# Reading an antibody interface with a nucleoid-associated protein

The target, a nucleoid-associated protein from Micromonosporaceae: MEHTHPEVAELESTLDALLDRVHAETAQVAALQEELQGREITGFAGDGEVVVRLAGTGRFTEVSIDPDATRRYDTETLGSLVLEAVNDGLDRLQEASRAVFGPVLGTTAGG

The starting binder, an antibody Fv: VH: QVQLVQSGAEVKKPGSSVKVSCKASGGTYTKYYIHWVRQAPGQGLEWIGRIKSKDGETNYNQKFKGRATITADKSTSTAYMELSSLRSEDTAVYYCARSSLYSDYLLHYWGQGTLVTVSS VL: QIQLTQSPSSLSASVGDRVTITCSASSSVIEAYWYQQKPGKAPKAWIYYTNRLASGVPSRFSGSGSGTDYTLTISSLQPEDFATYYCQQDFLNTPTFGGGTKVEIK

Structure prediction before any mutation:
């Protein structure tokens, strides 16, 4: 349409602005996801007797257990400490994911 | 117990460089960051940059990129921060701080601070 | 880079008062960290992951917040709590600090 009615031109301008906003928000989410993927997250238990590390992608990259803990605890207790450390790290990842996606999606992060 | 001991106070002329050291001792793990933070007299805290102990990877506040250089010597457990092209507004107490297992970005252990005075 | 605005910049309070310090980020962050600093001393880690107290921090301190708005609260101010408090964020791989809130005796 080479010559448009004023009302149609205003609508097209509004739609173009909306599409530009959506494109910008999509690019912002992609950038924040890349930043999250580069983060290293730590979970721990027993004042650091067990430490896990994971990437912001959710892949665990390290488990560290204090040698004294392996001598002090039986296997059931040590397993519980590892579980605690893993869940601590996953709680932190959930918090980071909420920060990345919450503002763009307009959602309140559930506990 | 982790301790951070910094080099002594320095008086510098504008245009020169300063290199502050931070010797770490204690602690049971080797994967941490050393951060550098400064505080001008009567002012707040300003993050300069950090170095990762494991691989020497550095990140800088863009304000200081090009002037600040952070290095580490694993054999002496010592980190260094060098600031070049000094100006009077660089007069501050310079702190090193080390992360802990809580977070790479928590400045958990702090050195005593090094006063750097830049005056003509 | 994310800017943190602390409010108020200073306050005067009496022992026993409830004190609330706010930290507002220019865009959403994952969590906030808090430091206590007394004159002539290095800062001390105080609160991490928004609401977890560092070792030795009294239970009268608490932290809360999400997104852009974070708070540090002292339920009943004690003489040893008069200090400057700084918030910090760790998102986007460039830590930044708030300007500080000086808590003074009234």
């Amino acid at each position: 349409m080479e010559h448009t009615h004023p009302e149609v031109a205003e609508l097209e301008s509004t739609l173009d602005a909306l599409l530009d906003r959506v494109h910008a928000e999509t690019a912002q989410v992609a950038a924040l996801q890349e930043e999250l993927q580069g983060r290293e997250i730590t979970g721990f238990a027993g004042d650091g007797e067990v430490v896990v590390r994971l990437a912001g992608t959710g892949r665990f990259t390290e488990v560290s257990i204090d040698p004294d803990a392996t001598r002090r605890y039986d296997t059931e207790t040590l397993g519980s400490l590892v579980l605690e450390a893993v869940n601590d790290g996953l709680d932190r990842l959930q918090e980071a994911s909420r920060a990345v996606f919450g503002p763009v999606l307009g959602t309140t992060a559930g506990g | 117990q982790v301790q951070l001991v910094q080099s002594g106070a320095e008086v510098k002329k504008p245009g020169s460089s300063v290199k502050v050291s931070c010797k770490a001792s204690g602690g049971t793990y080797t994967k941490y960051y050393i951060h550098w933070v400064r505080q001008a007299p009567g002012q707040g805290l300003e993050w300069i940059g950090r170095i990762k102990s494991k691989d020497g990877e550095t990140n800088y506040n863009q304000k200081f990129k090009g002037r600040a250089t952070i290095t580490a010597d694993k054999s002496t457990s010592t980190a260094y921060m060098e600031l070049s092209s000094l100006r009077s507004e660089d007069t501050a107490v310079y702190y090193c701080a080390r992360s802990s297992l809580y977070s790479d970005y928590l400045l958990h252990y702090w050195g005593q601070g090094t006063l750097v005075t830049v005056s003509s | 880079q994310i800017q943190l605005t602390q409010s108020p910049s200073s306050l005067s309070a009496s022992v026993g008062d409830r004190v609330t310090i706010t930290c507002s980020a220019s865009s959403s962050v994952i969590e906030a960290y808090w430091y206590q600093q007394k004159p002539g001393k290095a800062p001390k880690a105080w609160i991490y992951y928004t609401n977890r107290l560092a070792s030795g921090v009294p239970s009268r301190f608490s932290g809360s917040g999400s997104g852009t708005d974070y708070t540090l609260t002292i339920s009943s101010l004690q003489p040893e709590d008069f200090a400057t408090y700084y918030c910090q964020q760790d998102f986007l791989n460039t830590p930044t600090f708030g300007g500080g809130t000086k808590v003074e005796i009234k």

Binder residues carry H: for the heavy chain or L: for the light chain, and unprefixed residues belong to the target. Numbering is sequential along each chain and follows no antibody scheme.

The site has two parts. The heavy chain mainly faces strands bearing the aromatic Phe44 and the charged Glu40, Arg53 and Glu62. The light chain faces helices that mix nonpolar Leu32 and Ala96 with charged Glu35, Asp88 and Arg92. Both chains reach Arg39, in a loop.

All structures and effects on binding here are computational judgments of a modelled interface, not measurements. Each trial mutates the best design so far, called the reference, and is compared with it.

## Trial 1: L:p.Ile30Lys and L:p.Tyr49Trp

Lysine in CDR-L1 together with tryptophan in CDR-L2 is predicted to be very harmful. In the reference, L:Ile30 rests against Ala96 and L:Tyr49 against Arg92. The variant cannot be placed reliably, so its contacts are unknown. A charge on a nonpolar patch or an oversized ring could be responsible, and neither mutation is kept.

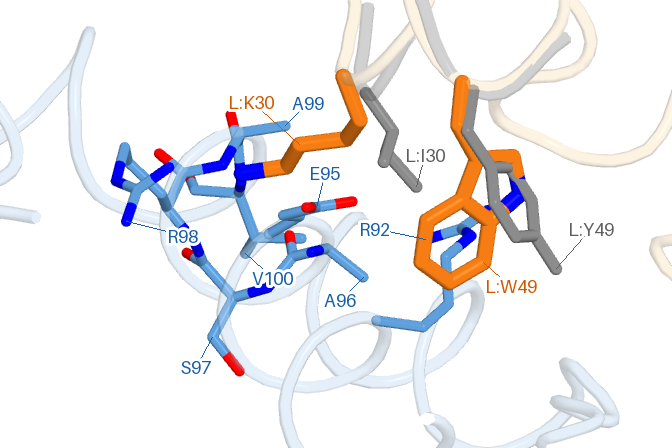
L:p.Ile30Lys and L:p.Tyr49Trp are overlaid on the earlier pose near Arg92, Ala96 and Val100, with old side chains gray, new ones orange and target residues blue. Dashes in these pictures mark polar contacts in a single prediction; a bond that most other predictions lack is treated as absent in the text.

## Trial 2: H:p.Lys31His and H:p.Leu101Gln

With histidine in CDR-H1 and glutamine in CDR-H3, predicted binding is stronger. H:Lys31 forms salt bridges with Glu40 and Glu62 but lies against the positive Arg53. H:His31, probably mostly neutral, keeps that packing and hydrogen-bonds to Glu62, which may relieve repulsion.

Where H:Leu101 meets only Phe44, H:Gln101 also reaches Gly48 and Val51. It hydrogen-bonds to the Asp47 backbone and, through its own backbone, to Thr42. Elsewhere, H:Thr28 gains a hydrogen bond to Asp66, and H:Tyr105 one to the Glu40 backbone. The credit cannot be divided, and both mutations enter the reference.

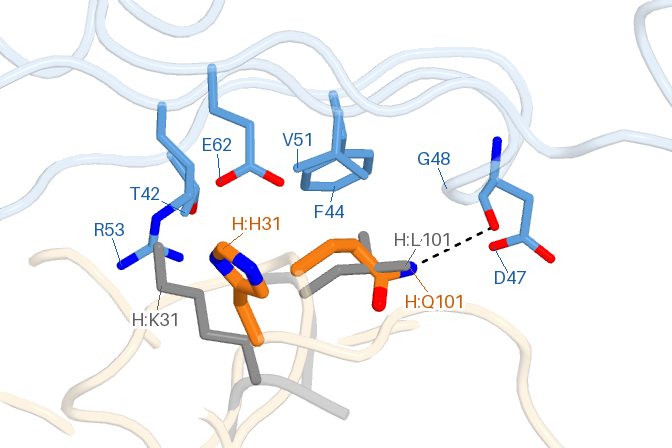
H:p.Lys31His and H:p.Leu101Gln appear with Thr42, Phe44, Asp47, Arg53 and Glu62.

## Trial 3: H:p.Tyr29Phe

Removing this CDR-H1 hydroxyl gives a predicted loss. H:Tyr29 lies against Val51 and hydrogen-bonds to Arg53, whereas H:Phe29 holds no lasting contact. The binder shifts, and H:His31 leaves Arg53 and Glu62 for Gly48, Val51 and Ser64. The hydroxyl probably helps align the loop on the strands, and tyrosine stays.

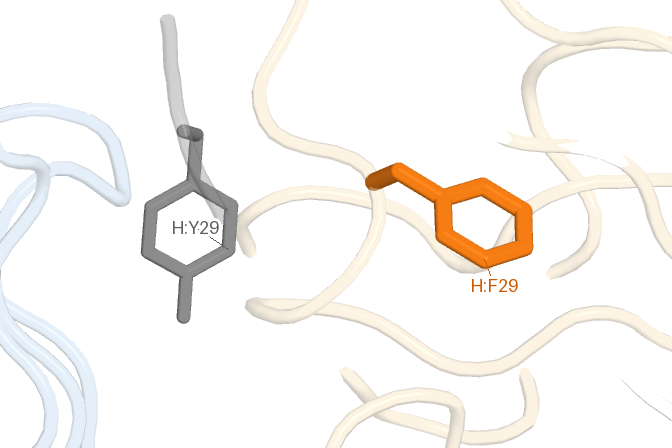
H:p.Tyr29Phe is shown with the old binder overlaid on the new pose.

## Trial 4: L:p.Ile30Val

Trimming this CDR-L1 isoleucine to valine makes predicted binding much weaker. In the current reference, L:Ile30 nestles among Glu35, Leu36, Ala96 and Val100, spanning two helical stretches. Valine is just one carbon smaller and may underfill that space, though the variant yields no dependable pose to confirm this. Isoleucine is retained.

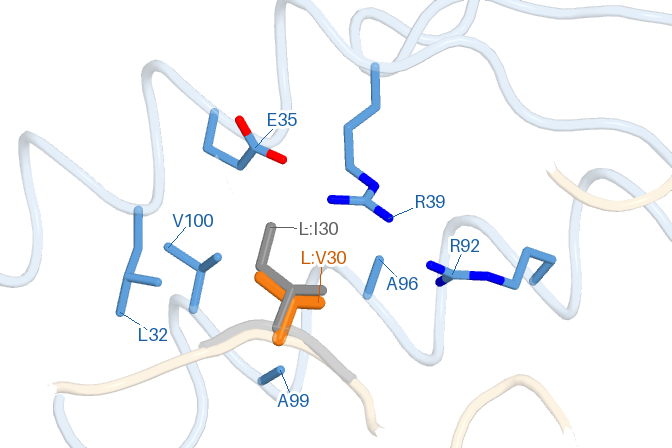
L:p.Ile30Val is overlaid on the earlier pose among Glu35, Arg39, Ala96 and Val100.

## Trial 5: L:p.Tyr48Arg and L:p.Tyr49Asp

Replacing these adjacent tyrosines with charged residues brings a large predicted loss. The framework residue L:Tyr48 only grazes Phe44, while L:Tyr49 in CDR-L2 leans on Arg92. Neither replacement stays in touch with the target, and the shifted binder loses CDR-H1 hydrogen bonds to Asp66 and Arg53. An aspartate introduced near an arginine does not guarantee a salt bridge. Both tyrosines remain.

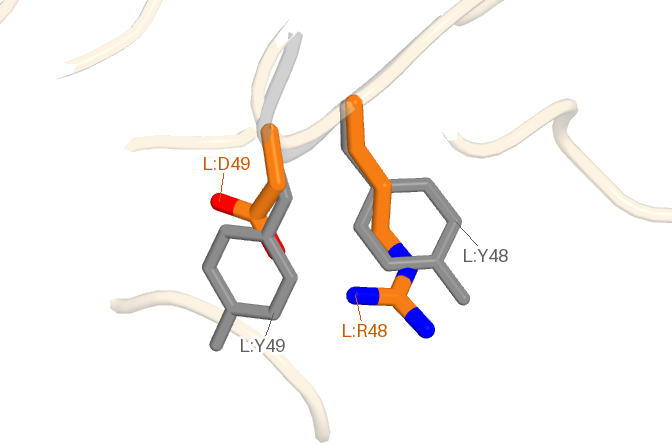
L:p.Tyr48Arg and L:p.Tyr49Asp are shown with the old binder overlaid on the new pose.

## Trial 6: H:p.Ser103Leu

Leucine at this CDR-H3 position underperforms in silico. H:Ser103 merely brushes Thr42, while H:Leu103 sits against Thr42 and Phe44, but with the binder in a different pose. The added bulk may not fit the original arrangement, so more local packing need not improve the whole interface. Serine stays.

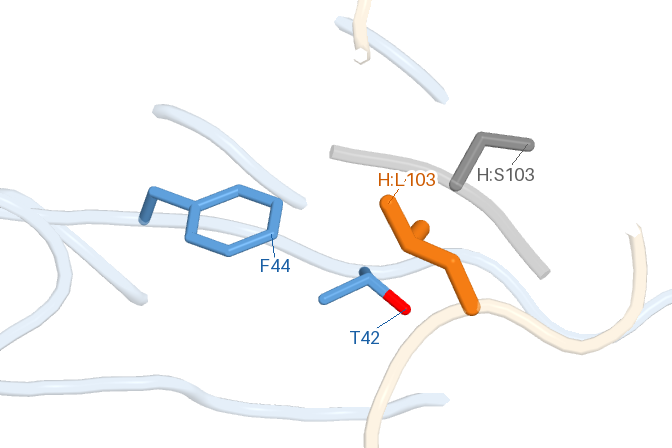
H:p.Ser103Leu is drawn beside Thr42 and Phe44.

## Trial 7: H:p.Gln101Tyr

Exchanging the CDR-H3 glutamine for tyrosine is predicted to be helpful. H:Tyr101 preserves the hydrogen bonds to Thr42 and the Asp47 backbone, still covers Phe44, Gly48 and Val51, and now presses against Asp47 too. Its rigid ring plausibly fills this patch better while still offering a polar tip. Although H:Thr28 loses its packing against Asp66, this variant becomes the reference.

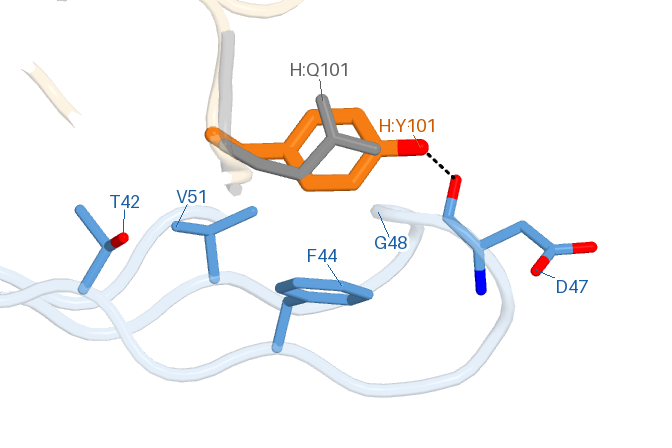
H:p.Gln101Tyr appears with Thr42, Phe44, Asp47, Gly48 and Val51.

## Trial 8: L:p.Arg52Trp and L:p.Asp90Gln

Predicted binding is far weaker when these two charges give way to tryptophan and glutamine. L:Arg52 in CDR-L2 forms salt bridges with Asp88 and Glu95, while lying against the like-charged Arg92. L:Asp90 in CDR-L3 hydrogen-bonds through its backbone to Arg39. No trustworthy pose emerges for the variant. Losing the salt bridges is a plausible cause, but neither mutation is tested alone, and both are dropped.

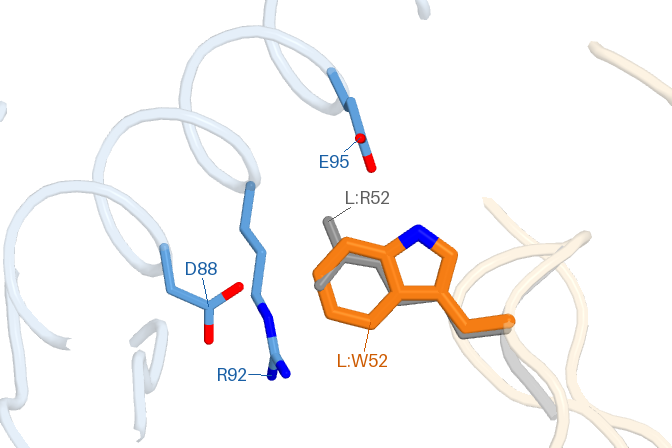
L:p.Arg52Trp is overlaid on the earlier pose near Asp88, Arg92 and Glu95.

## Trial 9: H:p.Tyr101Phe and L:p.Ile30Val

Phenylalanine in CDR-H3 combined with valine in CDR-L1 is predicted to be harmful. H:Phe101 keeps the ring's packing but lacks the hydrogen bond to the Asp47 backbone. L:Val30 retains Arg39 and Ala96 but loses Glu35, Leu36 and Val100. A new salt bridge between L:Asp90 and Arg39 does not make up the difference. Valine's lost contacts fit the underfilling suggested in trial 4, though either mutation may contribute here. The reference stands.

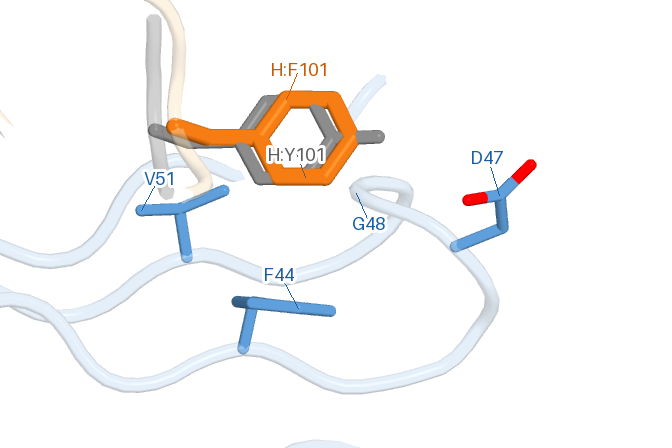
H:p.Tyr101Phe is drawn with Phe44, Asp47, Gly48 and Val51.

## Trial 10: H:p.His31Ser and H:p.Tyr101Lys

A predicted loss follows from serine in CDR-H1 plus lysine in CDR-H3. H:Ser31 gives up histidine's packing against Arg53, but still hydrogen-bonds to Arg53 and Glu62 and adds backbone bonds to Arg53 and Ser64. H:Lys101 forms a salt bridge with Asp47 while abandoning Thr42, Phe44, Gly48 and Val51. The new polar contacts seem a poor trade for the ring's broad coverage, and neither mutation is carried forward.

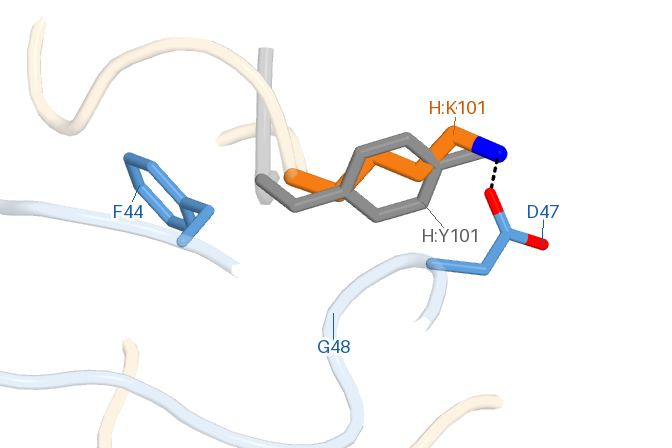
H:p.Tyr101Lys appears near Phe44, Asp47 and Gly48, with the old binder overlaid on the new pose.

## Trial 11: H:p.Tyr29Ala and L:p.Arg52Lys

The variant with alanine in CDR-H1 and lysine in CDR-L2 underperforms in silico. H:Ala29 loses the tyrosine's contacts with Val51, Arg53 and Ser64. L:Lys52 stays beside the positive Arg92 but no longer pairs with Asp88 or Glu95, perhaps because it lacks arginine's reach and broad charged head. Either change could explain the result, and the reference is unchanged.

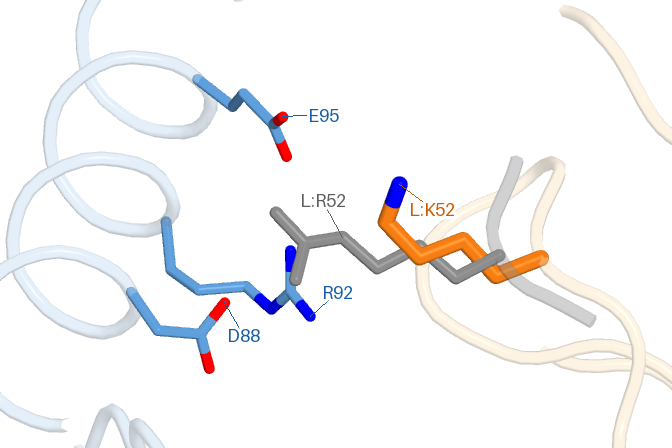
L:p.Arg52Lys is shown with Asp88, Arg92 and Glu95.

## Trial 12: H:p.Tyr29Val

With valine at this CDR-H1 position, predicted binding is weaker. H:Val29 only skims Arg53, giving up the tyrosine's hydrogen bond and its packing against Val51 and Ser64. The neighbouring H:Thr28 also loses its bond to Asp66. Together with trial 3, this suggests that a nonpolar side chain, small or large, is not enough here. Tyrosine is kept.

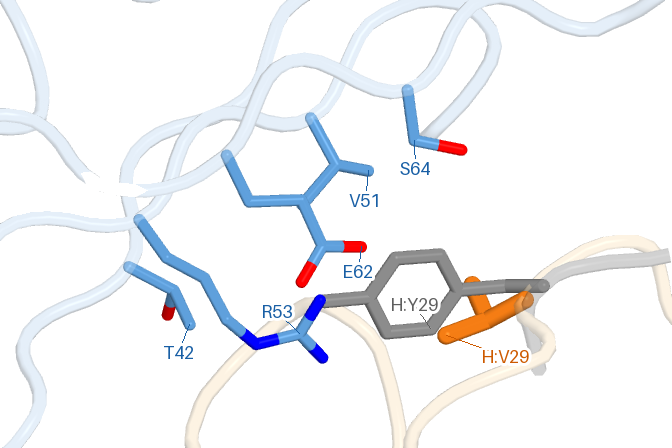
H:p.Tyr29Val is drawn near Val51, Arg53 and Ser64.

## Trial 13: H:p.Tyr101Gly

Removing this CDR-H3 side chain altogether is predicted to be very harmful. H:Gly101 makes only glancing contact with Phe44, Asp47 and Gly48, and even the backbone bond to Thr42 disappears. The binder shifts, and H:Tyr29 loses Val51, Arg53 and Ser64. The ring, which is retained, probably helps position the heavy chain beyond its own loop.

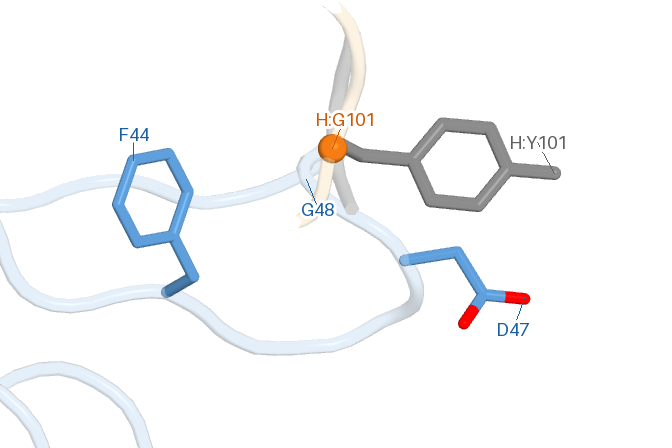
H:p.Tyr101Gly appears near Phe44, Asp47 and Gly48, with the old binder overlaid on the new pose.

## Trial 14: H:p.Tyr101Lys

On its own, the CDR-H3 lysine produces a large predicted loss. H:Lys101 touches Gly48 and Val51 and hydrogen-bonds to the Gly48 backbone, but loses Thr42, Phe44 and Asp47. A flexible, charged chain apparently cannot stand in for the ring, so tyrosine stays. The milder loss in trial 10 suggests that H:Ser31 partly cushions this mutation, though it does not show how serine would fare alongside H:Tyr101.

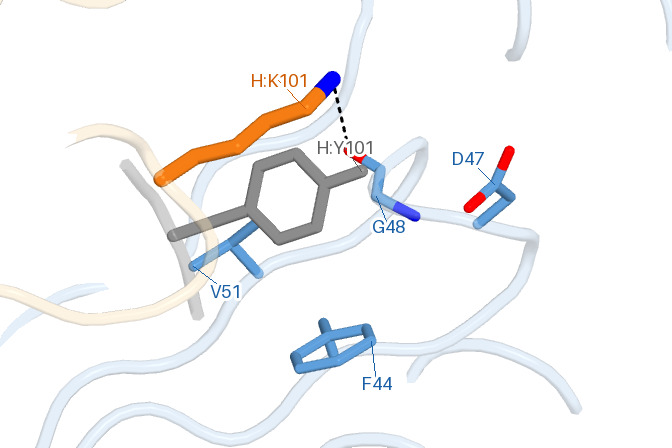
H:p.Tyr101Lys is shown with Phe44, Asp47, Gly48 and Val51.

## Trial 15: L:p.Tyr49Lys

Lysine at this CDR-L2 position underperforms badly in silico. L:Tyr49 rests against Arg92, and aromatic rings generally suit arginine's flat, positive head. Lysine removes the ring and may add repulsion, but the variant's placement is too uncertain to tell. Since the paired mutations involving tryptophan and aspartate also fare poorly, tyrosine's particular fit may matter. It stays in the reference.

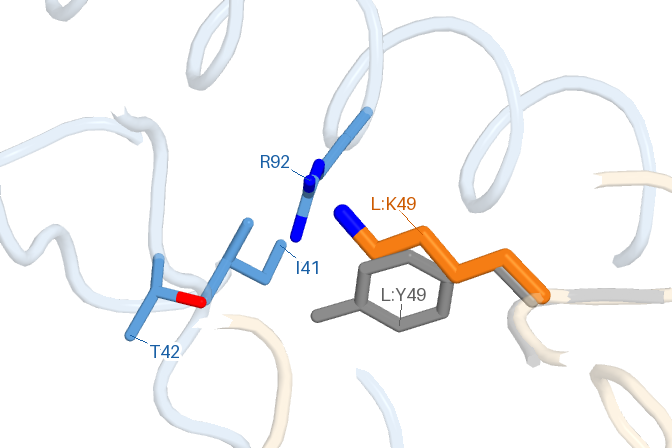
L:p.Tyr49Lys is overlaid on the earlier pose near Ile41, Thr42 and Arg92.

## Trial 16: H:p.Tyr101Asn and L:p.Ser28Lys

Asparagine in CDR-H3 with lysine in CDR-L1 leaves predicted binding much weaker. H:Asn101 contacts Val51 and hydrogen-bonds to the Gly48 backbone, but misses Thr42, Phe44 and Asp47. L:Lys28 still meets Leu32 and trades serine's hydrogen bond to Gln28 for packing. Trials 13 and 14 make the missing ring a likely contributor, although the effects are not separated here. Neither mutation is adopted.

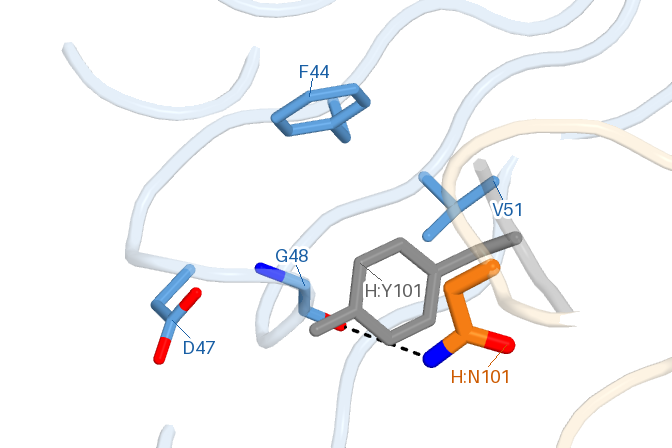
H:p.Tyr101Asn is drawn with Phe44, Asp47, Gly48 and Val51.

## The resulting design: H:p.Lys31His and H:p.Leu101Tyr

The best design overall comes from trial 7. It far outperforms the starting binder in silico, and its interface is modelled with moderate confidence.

Its sequence: VH: QVQLVQSGAEVKKPGSSVKVSCKASGGTYTHYYIHWVRQAPGQGLEWIGRIKSKDGETNYNQKFKGRATITADKSTSTAYMELSSLRSEDTAVYYCARSSYYSDYLLHYWGQGTLVTVSS VL: QIQLTQSPSSLSASVGDRVTITCSASSSVIEAYWYQQKPGKAPKAWIYYTNRLASGVPSRFSGSGSGTDYTLTISSLQPEDFATYYCQQDFLNTPTFGGGTKVEIK

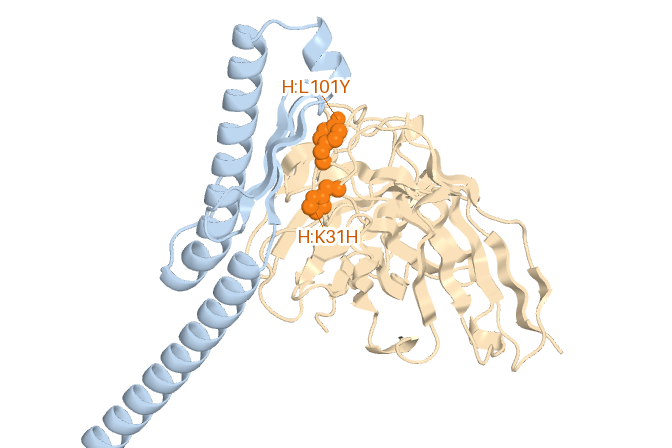
The whole complex shows the target in pale blue, the binder in pale orange and the side chains that differ from the start as orange spheres.

## What this target wants from a binder

On the strands, the predictions favor aromatic rings with polar tips. H:Tyr101 covers the patch around Phe44 and Val51 while bonding to the Asp47 backbone, and H:Tyr29 combines packing with a hydrogen bond to Arg53. H:His31 appears to suit the mixed charges of Arg53 and Glu62, although its benefit is never isolated.

On the helices, they favor the full nonpolar bulk of L:Ile30 and the ring of L:Tyr49 against Arg92. L:Arg52, bridging Asp88 and Glu95, also seems worth keeping, on evidence from paired mutations only.

They argue against shrinking these side chains, removing the hydroxyl of H:Tyr29, replacing H:Tyr101 or L:Tyr49 with lysine, or enlarging H:Ser103 to leucine. Overall, the predictions favor side chains that extend packing while preserving the existing hydrogen bonds and pose.